# Substitutions in a nanobody designed against a PepSY-like protein

A tryptophan sits among the strands of the beta-lactamase-inhibitor-like PepSY-like domain-containing protein of Niastella yeongjuensis, offering a broad ring surface for a binder to cover. A 115-residue nanobody (VHH) was designed against the face that carries it. All structures and binding effects described here are model predictions, and experiments might show otherwise.

Target sequence: MEEKIADNVQKKFSKNFPGITGEVWATLRNGYEVVFKNGKVQNRVFLTRKGNIKYQISYYTEAELPADVRKRVKSEFFDYNIFCVQEINYNQAKIYLVTLEDKTTWKVLRLDDNEMEVYKEFVKG

Starting nanobody: QVQLVESGGGLVQAGGSLRLSCAASGFDYSFQMIAWYRQAPGKEREWVAAIQLVLGLTKYADSVKGRFTISRDNAKNTVYLQMNSLKPEDTAVYYCYVFSELGYWGQGTQVTVSA

Here is the predicted structure of the unmutated complex.
């Protein structure tokens, strides 16, 4: 038997994410986790006990990366392939982790509104 | 804490197959990017394949494309490397690697392909 989620929490979720179906809920110690697809974007949303969003992690490919962010990445890493993106929304801040590759390396870029930095780098060999 | 354990290595004749496993513990495996690397004696480690566990996206080194398949079972916190049409040049110790802030390597599993 699956755990029931409070009606007001489900209503707040539906208001924040209209049209979402097939979402999977988990009860946490201090709230909830909801996992769902929205189009081609996979989402993991963490909610308070009252159903308010604490933070959200979105996973997607280059096709869903906002054009302005893509332009910033390509301005310095023109010759790299954008493999995947993890977008983190926390405390009104938005951070992108963009995984890039070329023939010899993997890079993870970290971007916010102001800065872009190579966060991690791995050799392919 | 975080531990990676490779298994499934062994001795096989050229043209044969092996399936490697990378079992992980101590973290939320389903939201990581995992890679297989290999190291032949006297050579540097080289990347073989990668998988993004949330999206299921995969990428392969040119030397193994069409012969190797990386896959996942998130319920078991395990990543697999199916190796088909094995060649003597595939002989190496195979390592799984987590693309995380810790950058943890497993202990490796030996694959030996005889002519």
């Amino acid at each position: 038997m699956e755990e029931k989620i409070a009606d007001n929490v489900q209503k707040k979720f539906s208001k924040n994410f209209p049209g979402i179906t097939g979402e999977v809920w988990a009860t946490l110690r201090n709230g909830y986790e909801v996992v769902f697809k929205n189009g081609k974007v996979q989402n993991r949303v963490f909610l308070t006990r009252k159903g308010n969003i604490k933070y959200q992690i979105s996973y997607y490919t280059e096709a869903e990366l906002p054009a302005d962010v893509r332009k910033r990445v390509k301005s310095e890493f023109f010759d790299y392939n954008i493999f995947c993106v993890q977008e983190i929304n926390y405390n009104q801040a938005k951070i992108y982790l963009v995984t890039l590759e070329d023939k010899t390396t993997w890079k993870v870029l970290r971007l916010d509104d102001n800065e872009m930095e190579v966060y991690k780098e791995f050799v392919k060999g | 804490q975080v531990q990676l354990v490779e298994s499934g290595g062994g001795l096989v004749q050229a043209g044969g197959s092996l399936r490697l496993s990378c079992a992980a513990s101590g973290f939320d495996y389903s939201f990581q990017m995992i890679a297989w690397y290999r190291q032949a004696p006297g050579k540097e480690r080289e990347w073989v394949a990668a998988i993004q566990l949330v999206l299921g996206l995969t990428k392969y080194a040119d030397s193994v494309k069409g012969r190797f398949t990386i896959s996942r079972d998130n319920a078991k916190n395990t990543v697999y490397l199916q190796m088909n049409s094995l060649k003597p040049e595939d002989t190496a110790v195979y390592y799984c690697y987590v693309f995380s802030e810790l950058g943890y390597w497993g202990q490796g599993t030996q694959v030996t392909v005889s002519a």

Residues are numbered sequentially along each chain, not by an antibody scheme. Every substitution was in the binder, and each mutant was built on and compared with the working design, the best one up to that point.

## S100D

Binder Ser100, in CDR3, hydrogen-bonded through its backbone to target Lys120. Predicted binding after S100D was essentially unchanged. Aspartate kept the bond, which probably depended little on the side chain, and formed no salt bridge with the lysine.

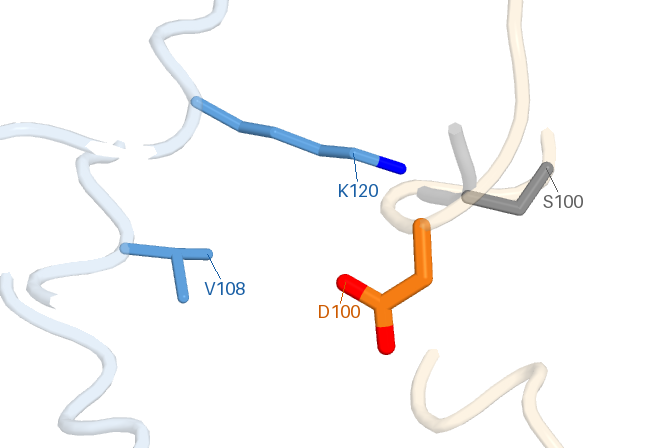
S100D near target Val108 and Lys120, with the old side chain gray, the new one orange and target residues blue. These views use one predicted model apiece and draw its polar contacts as dashes; the text counts only contacts that most of the models share.

## L55A

Binder Leu55, in CDR2, packed against target Tyr59 and Tyr60. L55A was expected to lower affinity sharply. The mutant could not be placed on the target with confidence, suggesting that a methyl group was too small to cover the tyrosines.

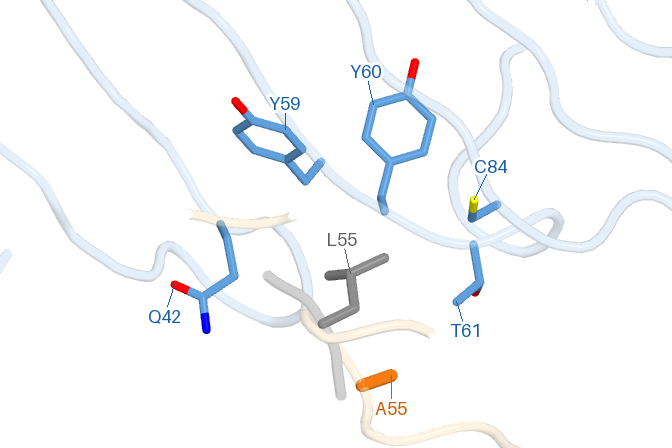
L55A with target Gln42, Tyr59, Tyr60, Thr61 and Cys84.

## F31Y

Binder Phe31, in CDR1, lay against target Arg44 and Tyr59. When F31Y was modeled, the complex was about as stable as before. Tyrosine kept both contacts, and its hydroxyl apparently added little. Elsewhere, binder Glu101 gained a hydrogen bond to target Tyr119.

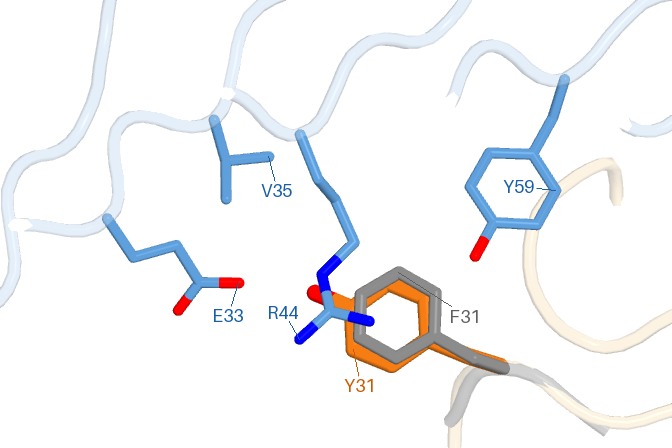
F31Y with target Glu33, Val35, Arg44 and Tyr59.

## Y97M

Y97M replaced a CDR3 tyrosine that rested on target Phe122. Predicted binding was enhanced, and the mutant became the working design. Methionine touched the same phenylalanine. Its flexible, nonpolar chain may have fitted the ring better, although the contacts alone did not explain the gain.

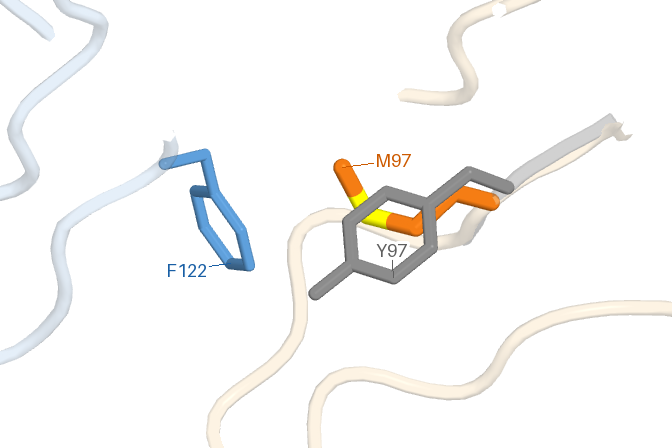
Y97M beside target Phe122.

## S30D, M33F and L55N

Binder Ser30 grazed target Arg44, Met33 packed on target Phe83, Thr99 and Trp106, and Leu55 covered the target's tyrosine pair. Predicted binding after S30D, M33F and L55N was greatly reduced. No reliable pose emerged. A small polar residue at 55 was a plausible cause, given the alanine result, but a rigid ring at 33 could also have interfered.

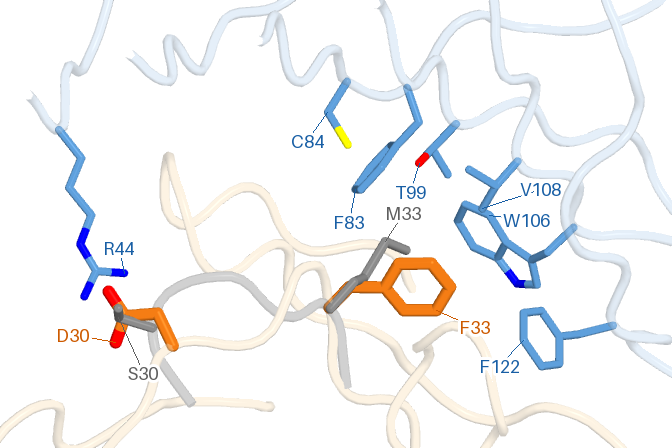
M33F and S30D laid onto the earlier design's pose, with target Arg44, Phe83, Cys84 and Trp106 among the residues drawn.

## F31L, L55S and F99N

Binder Phe31 contacted target Arg44 and Tyr59, Leu55 met target Tyr59 and Tyr60, and Phe99 lay on target Trp106 and Phe122. Together, F31L, L55S and F99N were expected to weaken binding severely. The binder's placement was again uncertain. Nonpolar cover was probably lost from two aromatic patches at once, though the effects could not be separated.

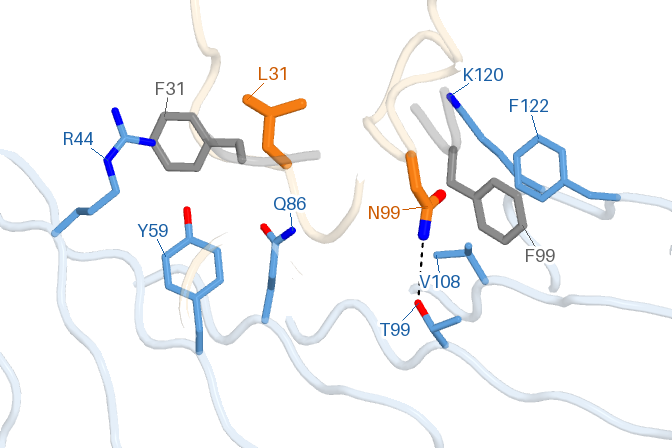
F99N and F31L, with target Arg44, Tyr59, Thr99 and Phe122 among the residues drawn.

## A50V

Binder Ala50, in CDR2, only brushed target Trp106. When A50V was modeled, the stability of the complex hardly changed. Valine did pack against the tryptophan, so there seemed to be room for it but little to gain.

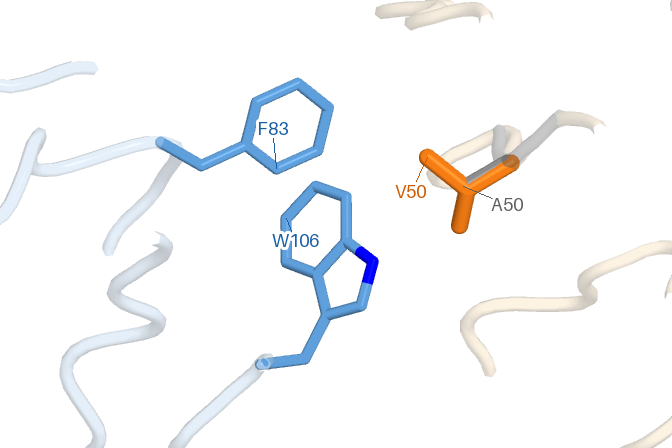
A50V with target Phe83 and Trp106.

## S30I, Q52N and L102D

This mutant combined S30I, Q52N and L102D. Binder Gln52 had packed on target Cys84, while Ser30 and Leu102 had only skimmed target Arg44 and Lys120, respectively. Predicted binding was enhanced, and all three substitutions were carried forward.

Ile30 packed on target Ile57 and hydrogen-bonded through its backbone to target Gln86. Asn52 lightly touched target Phe83 and Cys84, and Asp102 made no lasting contact. Binder Tyr29, Gln32 and Met33 gained packing on target Arg44, Tyr59 and Cys84, respectively, while binder Leu57 left target Thr61. A resettling of CDR1 may explain the gain, but no single substitution could be credited.

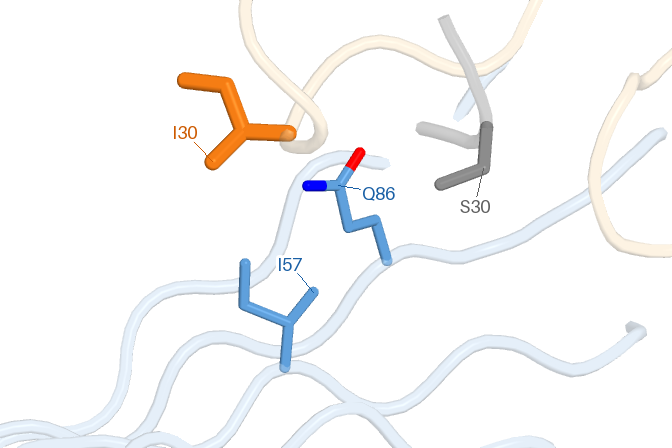
S30I with target Ile57 and Gln86, the old binder laid onto the new pose.

## N52G, L55Y and L57S

In CDR2, Asn52 grazed target Phe83 and Cys84, Leu55 covered target Tyr59 and Tyr60, and Leu57 packed on target Phe83. Predicted binding after N52G, L55Y and L57S fell steeply.

Tyr55 nevertheless kept the tyrosine contacts, packed on target Lys40 and hydrogen-bonded to the backbone of target Lys40, Gln42 and Tyr59. Ser57 still met target Phe83, which Gly52 only brushed. Binder Met33 regained target Thr99, but the packing recently acquired by Tyr29, Gln32 and Met33 disappeared. A looser loop and thinner cover over the phenylalanine may have outweighed the new bonds.

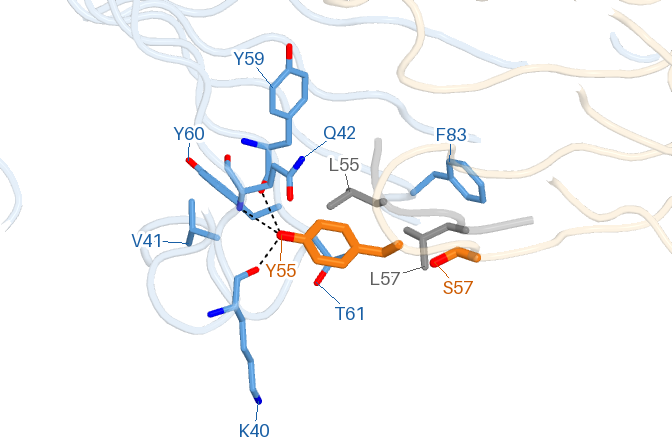
L55Y and L57S, with target Lys40, Gln42, Tyr59, Tyr60 and Phe83 among the residues drawn.

## E101R

Binder Glu101, in CDR3, made only glancing contact with target Tyr119 and Lys120. E101R was expected to leave affinity intact. Arginine formed a backbone hydrogen bond to target Lys120, and the tolerated reversal suggested that charge mattered little here.

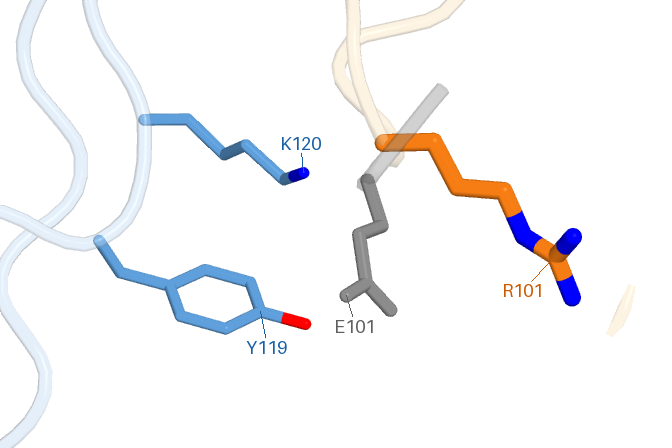
E101R with target Tyr119 and Lys120.

## Q32D, M33L and F99P

Binder Gln32 packed on target Tyr59, Met33 on target Phe83, Cys84 and Trp106, and Phe99 on target Trp106 and Phe122. When Q32D, M33L and F99P were modeled, the complex was destabilized. Asp32 stayed on the tyrosine, but Leu33 retained only target Phe83, and Pro99 only target Phe122. Uncovering the tryptophan from both sides was a likely cost.

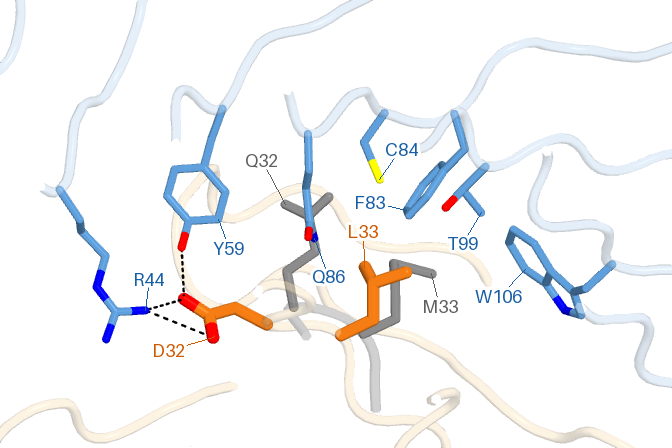
M33L and Q32D, with target Tyr59, Phe83, Cys84 and Trp106 among the residues drawn.

## I30D

I30D replaced the CDR1 isoleucine that packed on target Ile57 and bonded through its backbone to target Gln86. Predicted binding was unaffected. Aspartate lost the bond and scarcely reached the target's isoleucine, implying that neither contact was essential.

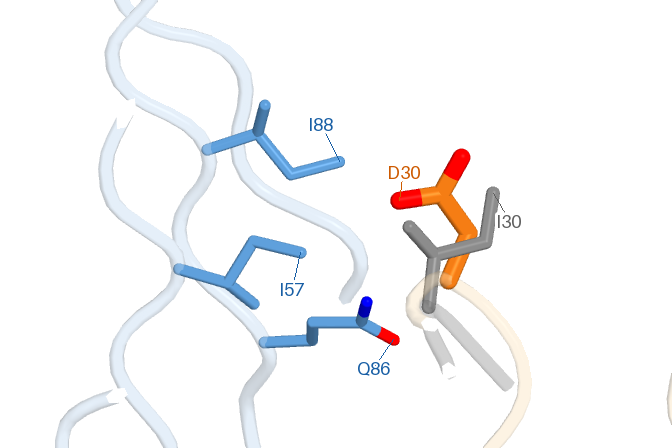
I30D with target Ile57, Gln86 and Ile88.

## I30K

The same isoleucine, with its contacts to target Ile57 and Gln86, was next changed to lysine. Predicted binding after I30K stayed about level. Lys30 had no persistent partner, and binder Tyr29 and Gln32 lost their contacts with target Arg44 and Tyr59. However, binder Asp28 formed a salt bridge with target Arg44, and Phe31 packed on target Val35 and Arg44. CDR1 apparently had alternative arrangements of similar worth.

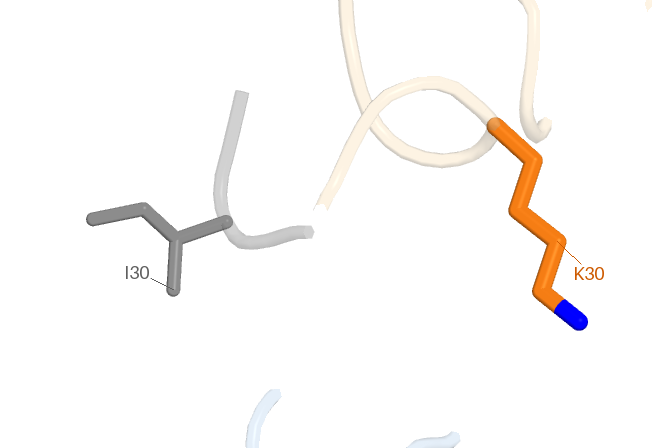
I30K with the old binder laid onto the new pose and no target residue close enough to be drawn.

## T58L

Binder Thr58, in CDR2, sat at the fringe of target Phe83. T58L was expected to have little effect on affinity. Leucine remained just as marginal, so its extra nonpolar surface probably went unused.

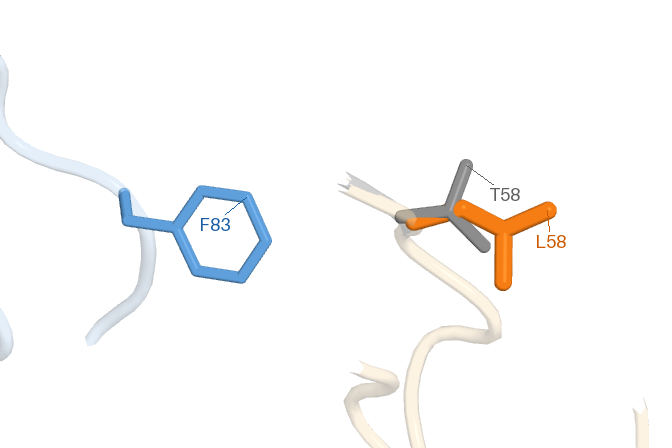
T58L near target Phe83.

## F31L, L55Y and S100D

Binder Phe31 now only grazed target Gln86, Leu55 packed on target Tyr59 and Tyr60, and Ser100 brushed target Lys120 and Phe122. When F31L, L55Y and S100D were modeled, the complex was about equally stable.

Leu31 packed on target Leu97, Val108 and Lys120, while Asp100 only skimmed that lysine. Tyr55 kept the tyrosine pair and again bonded to the target's backbone. CDR1 exchanged contacts, gaining among others a salt bridge from Asp28 to target Arg44 and losing the bond from Ile30 to target Gln86. A large residue at 55 thus seemed acceptable, pointing to N52G or L57S in the earlier CDR2 mutant's decline, unless the other changes here had compensated.

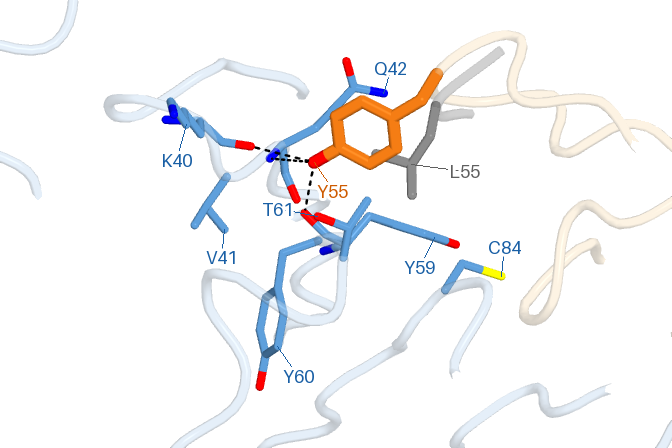
L55Y, with target Lys40, Gln42, Tyr59 and Tyr60 among the residues drawn.

## L57S, F99Q and S100A

This mutant carried L57S, F99Q and S100A. Binder Leu57 had packed on target Phe83 and Phe99 on target Trp106 and Phe122, while Ser100 had lightly touched target Lys120 and Phe122. Predicted binding was diminished. Ser57 and Ala100 kept their predecessors' partners, but Gln99 lost the tryptophan. That loss, perhaps with the smaller side chain at 57, offered a reasonable explanation.

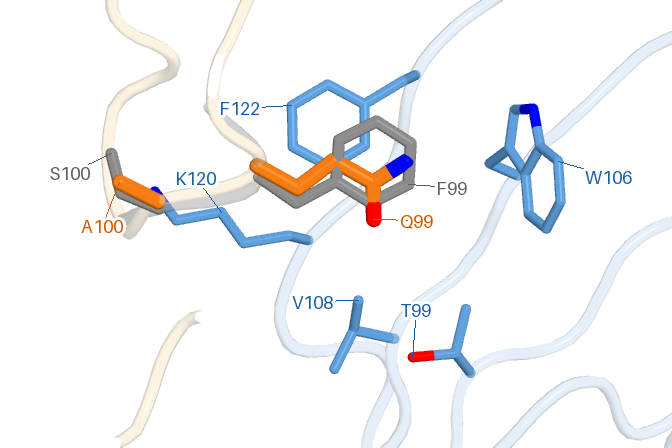
F99Q and S100A with target Thr99, Trp106, Val108, Lys120 and Phe122.

## Q32V

Binder Gln32, in CDR1, lay against target Tyr59. Predicted binding after Q32V was improved, and the mutant became the working design. Valine packed on both target Tyr59 and Gln86. Binder Phe31 also gained target Leu97, Phe99 gained target Val108, and Glu101 hydrogen-bonded to target Tyr119. A compact, branched nonpolar residue may have let both loops settle closer to the strands.

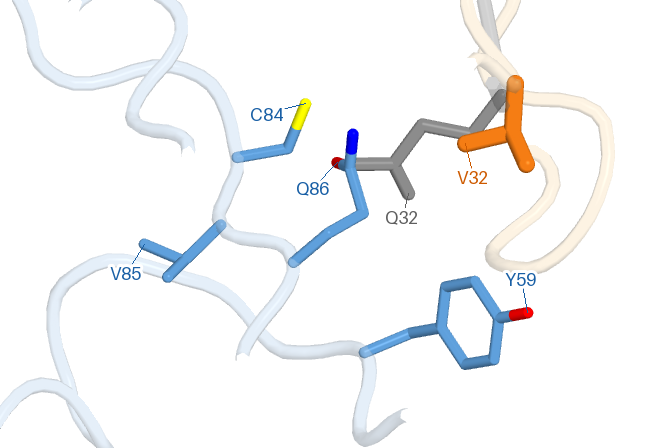
Q32V with target Tyr59, Cys84, Val85 and Gln86.

## Y29S, F99Y and E101W

Binder Tyr29 packed on target Arg44 and bonded through its backbone to target Tyr59. Phe99 contacted target Thr99, Trp106, Val108 and Phe122, and binder Glu101 hydrogen-bonded to target Tyr119 and Lys120. Y29S, F99Y and E101W were together expected to lower affinity greatly.

Ser29 only grazed the arginine, and Tyr99 kept just target Phe122. Trp101 retained packing on target Tyr119 and the backbone bond to target Lys120, but not the hydrogen bond to the tyrosine. Binder Phe31, Met33 and Ala50 lost target Leu97, Cys84 and Trp106, respectively. The added hydroxyl at 99 may have suited its largely nonpolar surroundings poorly, although either other substitution could have contributed.

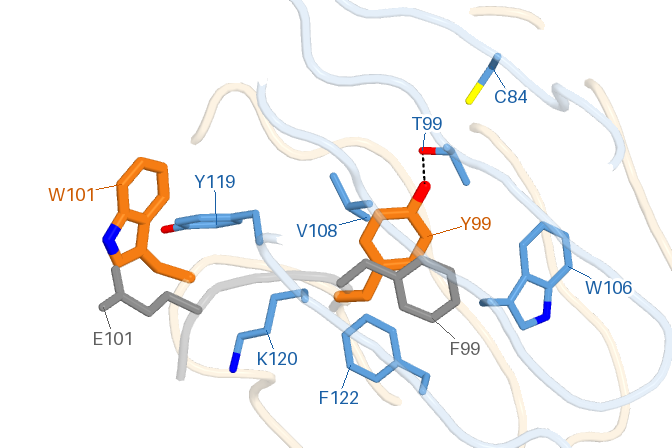
F99Y and E101W, with target Trp106, Val108, Tyr119, Lys120 and Phe122 among the residues drawn.

## The final design and the target's preferences

The best design overall was the Q32V mutant, which also carried S30I, Q52N, Y97M and L102D. It was predicted to bind far better than the starting nanobody, with a confidently modeled interface.

Final nanobody: QVQLVESGGGLVQAGGSLRLSCAASGFDYIFVMIAWYRQAPGKEREWVAAINLVLGLTKYADSVKGRFTISRDNAKNTVYLQMNSLKPEDTAVYYCMVFSEDGYWGQGTQVTVSA

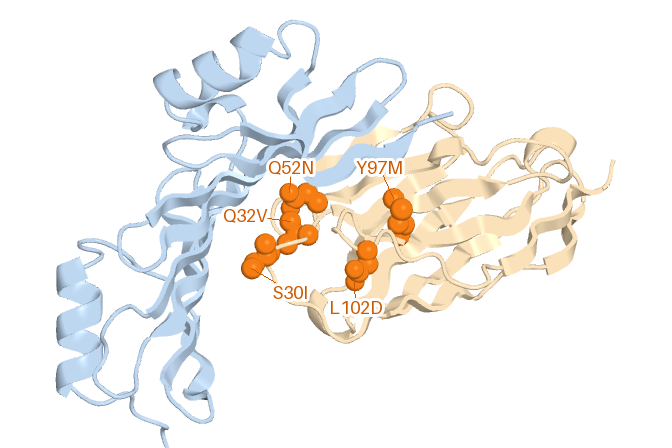
The whole final complex, with the target pale blue, the binder pale orange and side chains that differ from the start as orange spheres.

The predictions favored nonpolar cover over the target's aromatic residues. Target Tyr59 and Tyr60 called for a bulky residue at binder position 55, leucine or possibly tyrosine, and valine at 32 was preferred to glutamine against target Tyr59 and Gln86. Around target Phe83, Trp106 and Phe122, methionine was favored over tyrosine at 97. Met33, Leu57 and Phe99 of the binder appeared worth keeping, though they were changed only in combinations.

The final model also retained interactions that were never varied. Framework Tyr37 and Trp47 bonded to the backbone of target Val123 and Lys124, respectively, with Trp47 also packing on target Trp106, and binder Lys59 formed a salt bridge with target Glu101.

Binder positions 30, 31, 50, 58, 100 and 101 each tolerated at least one single substitution, and added charges at 30, 100 or 101 brought no predicted benefit. The predictions argued chiefly against small residues at 55 and against combinations that drew binder positions 33 or 99 away from target Trp106.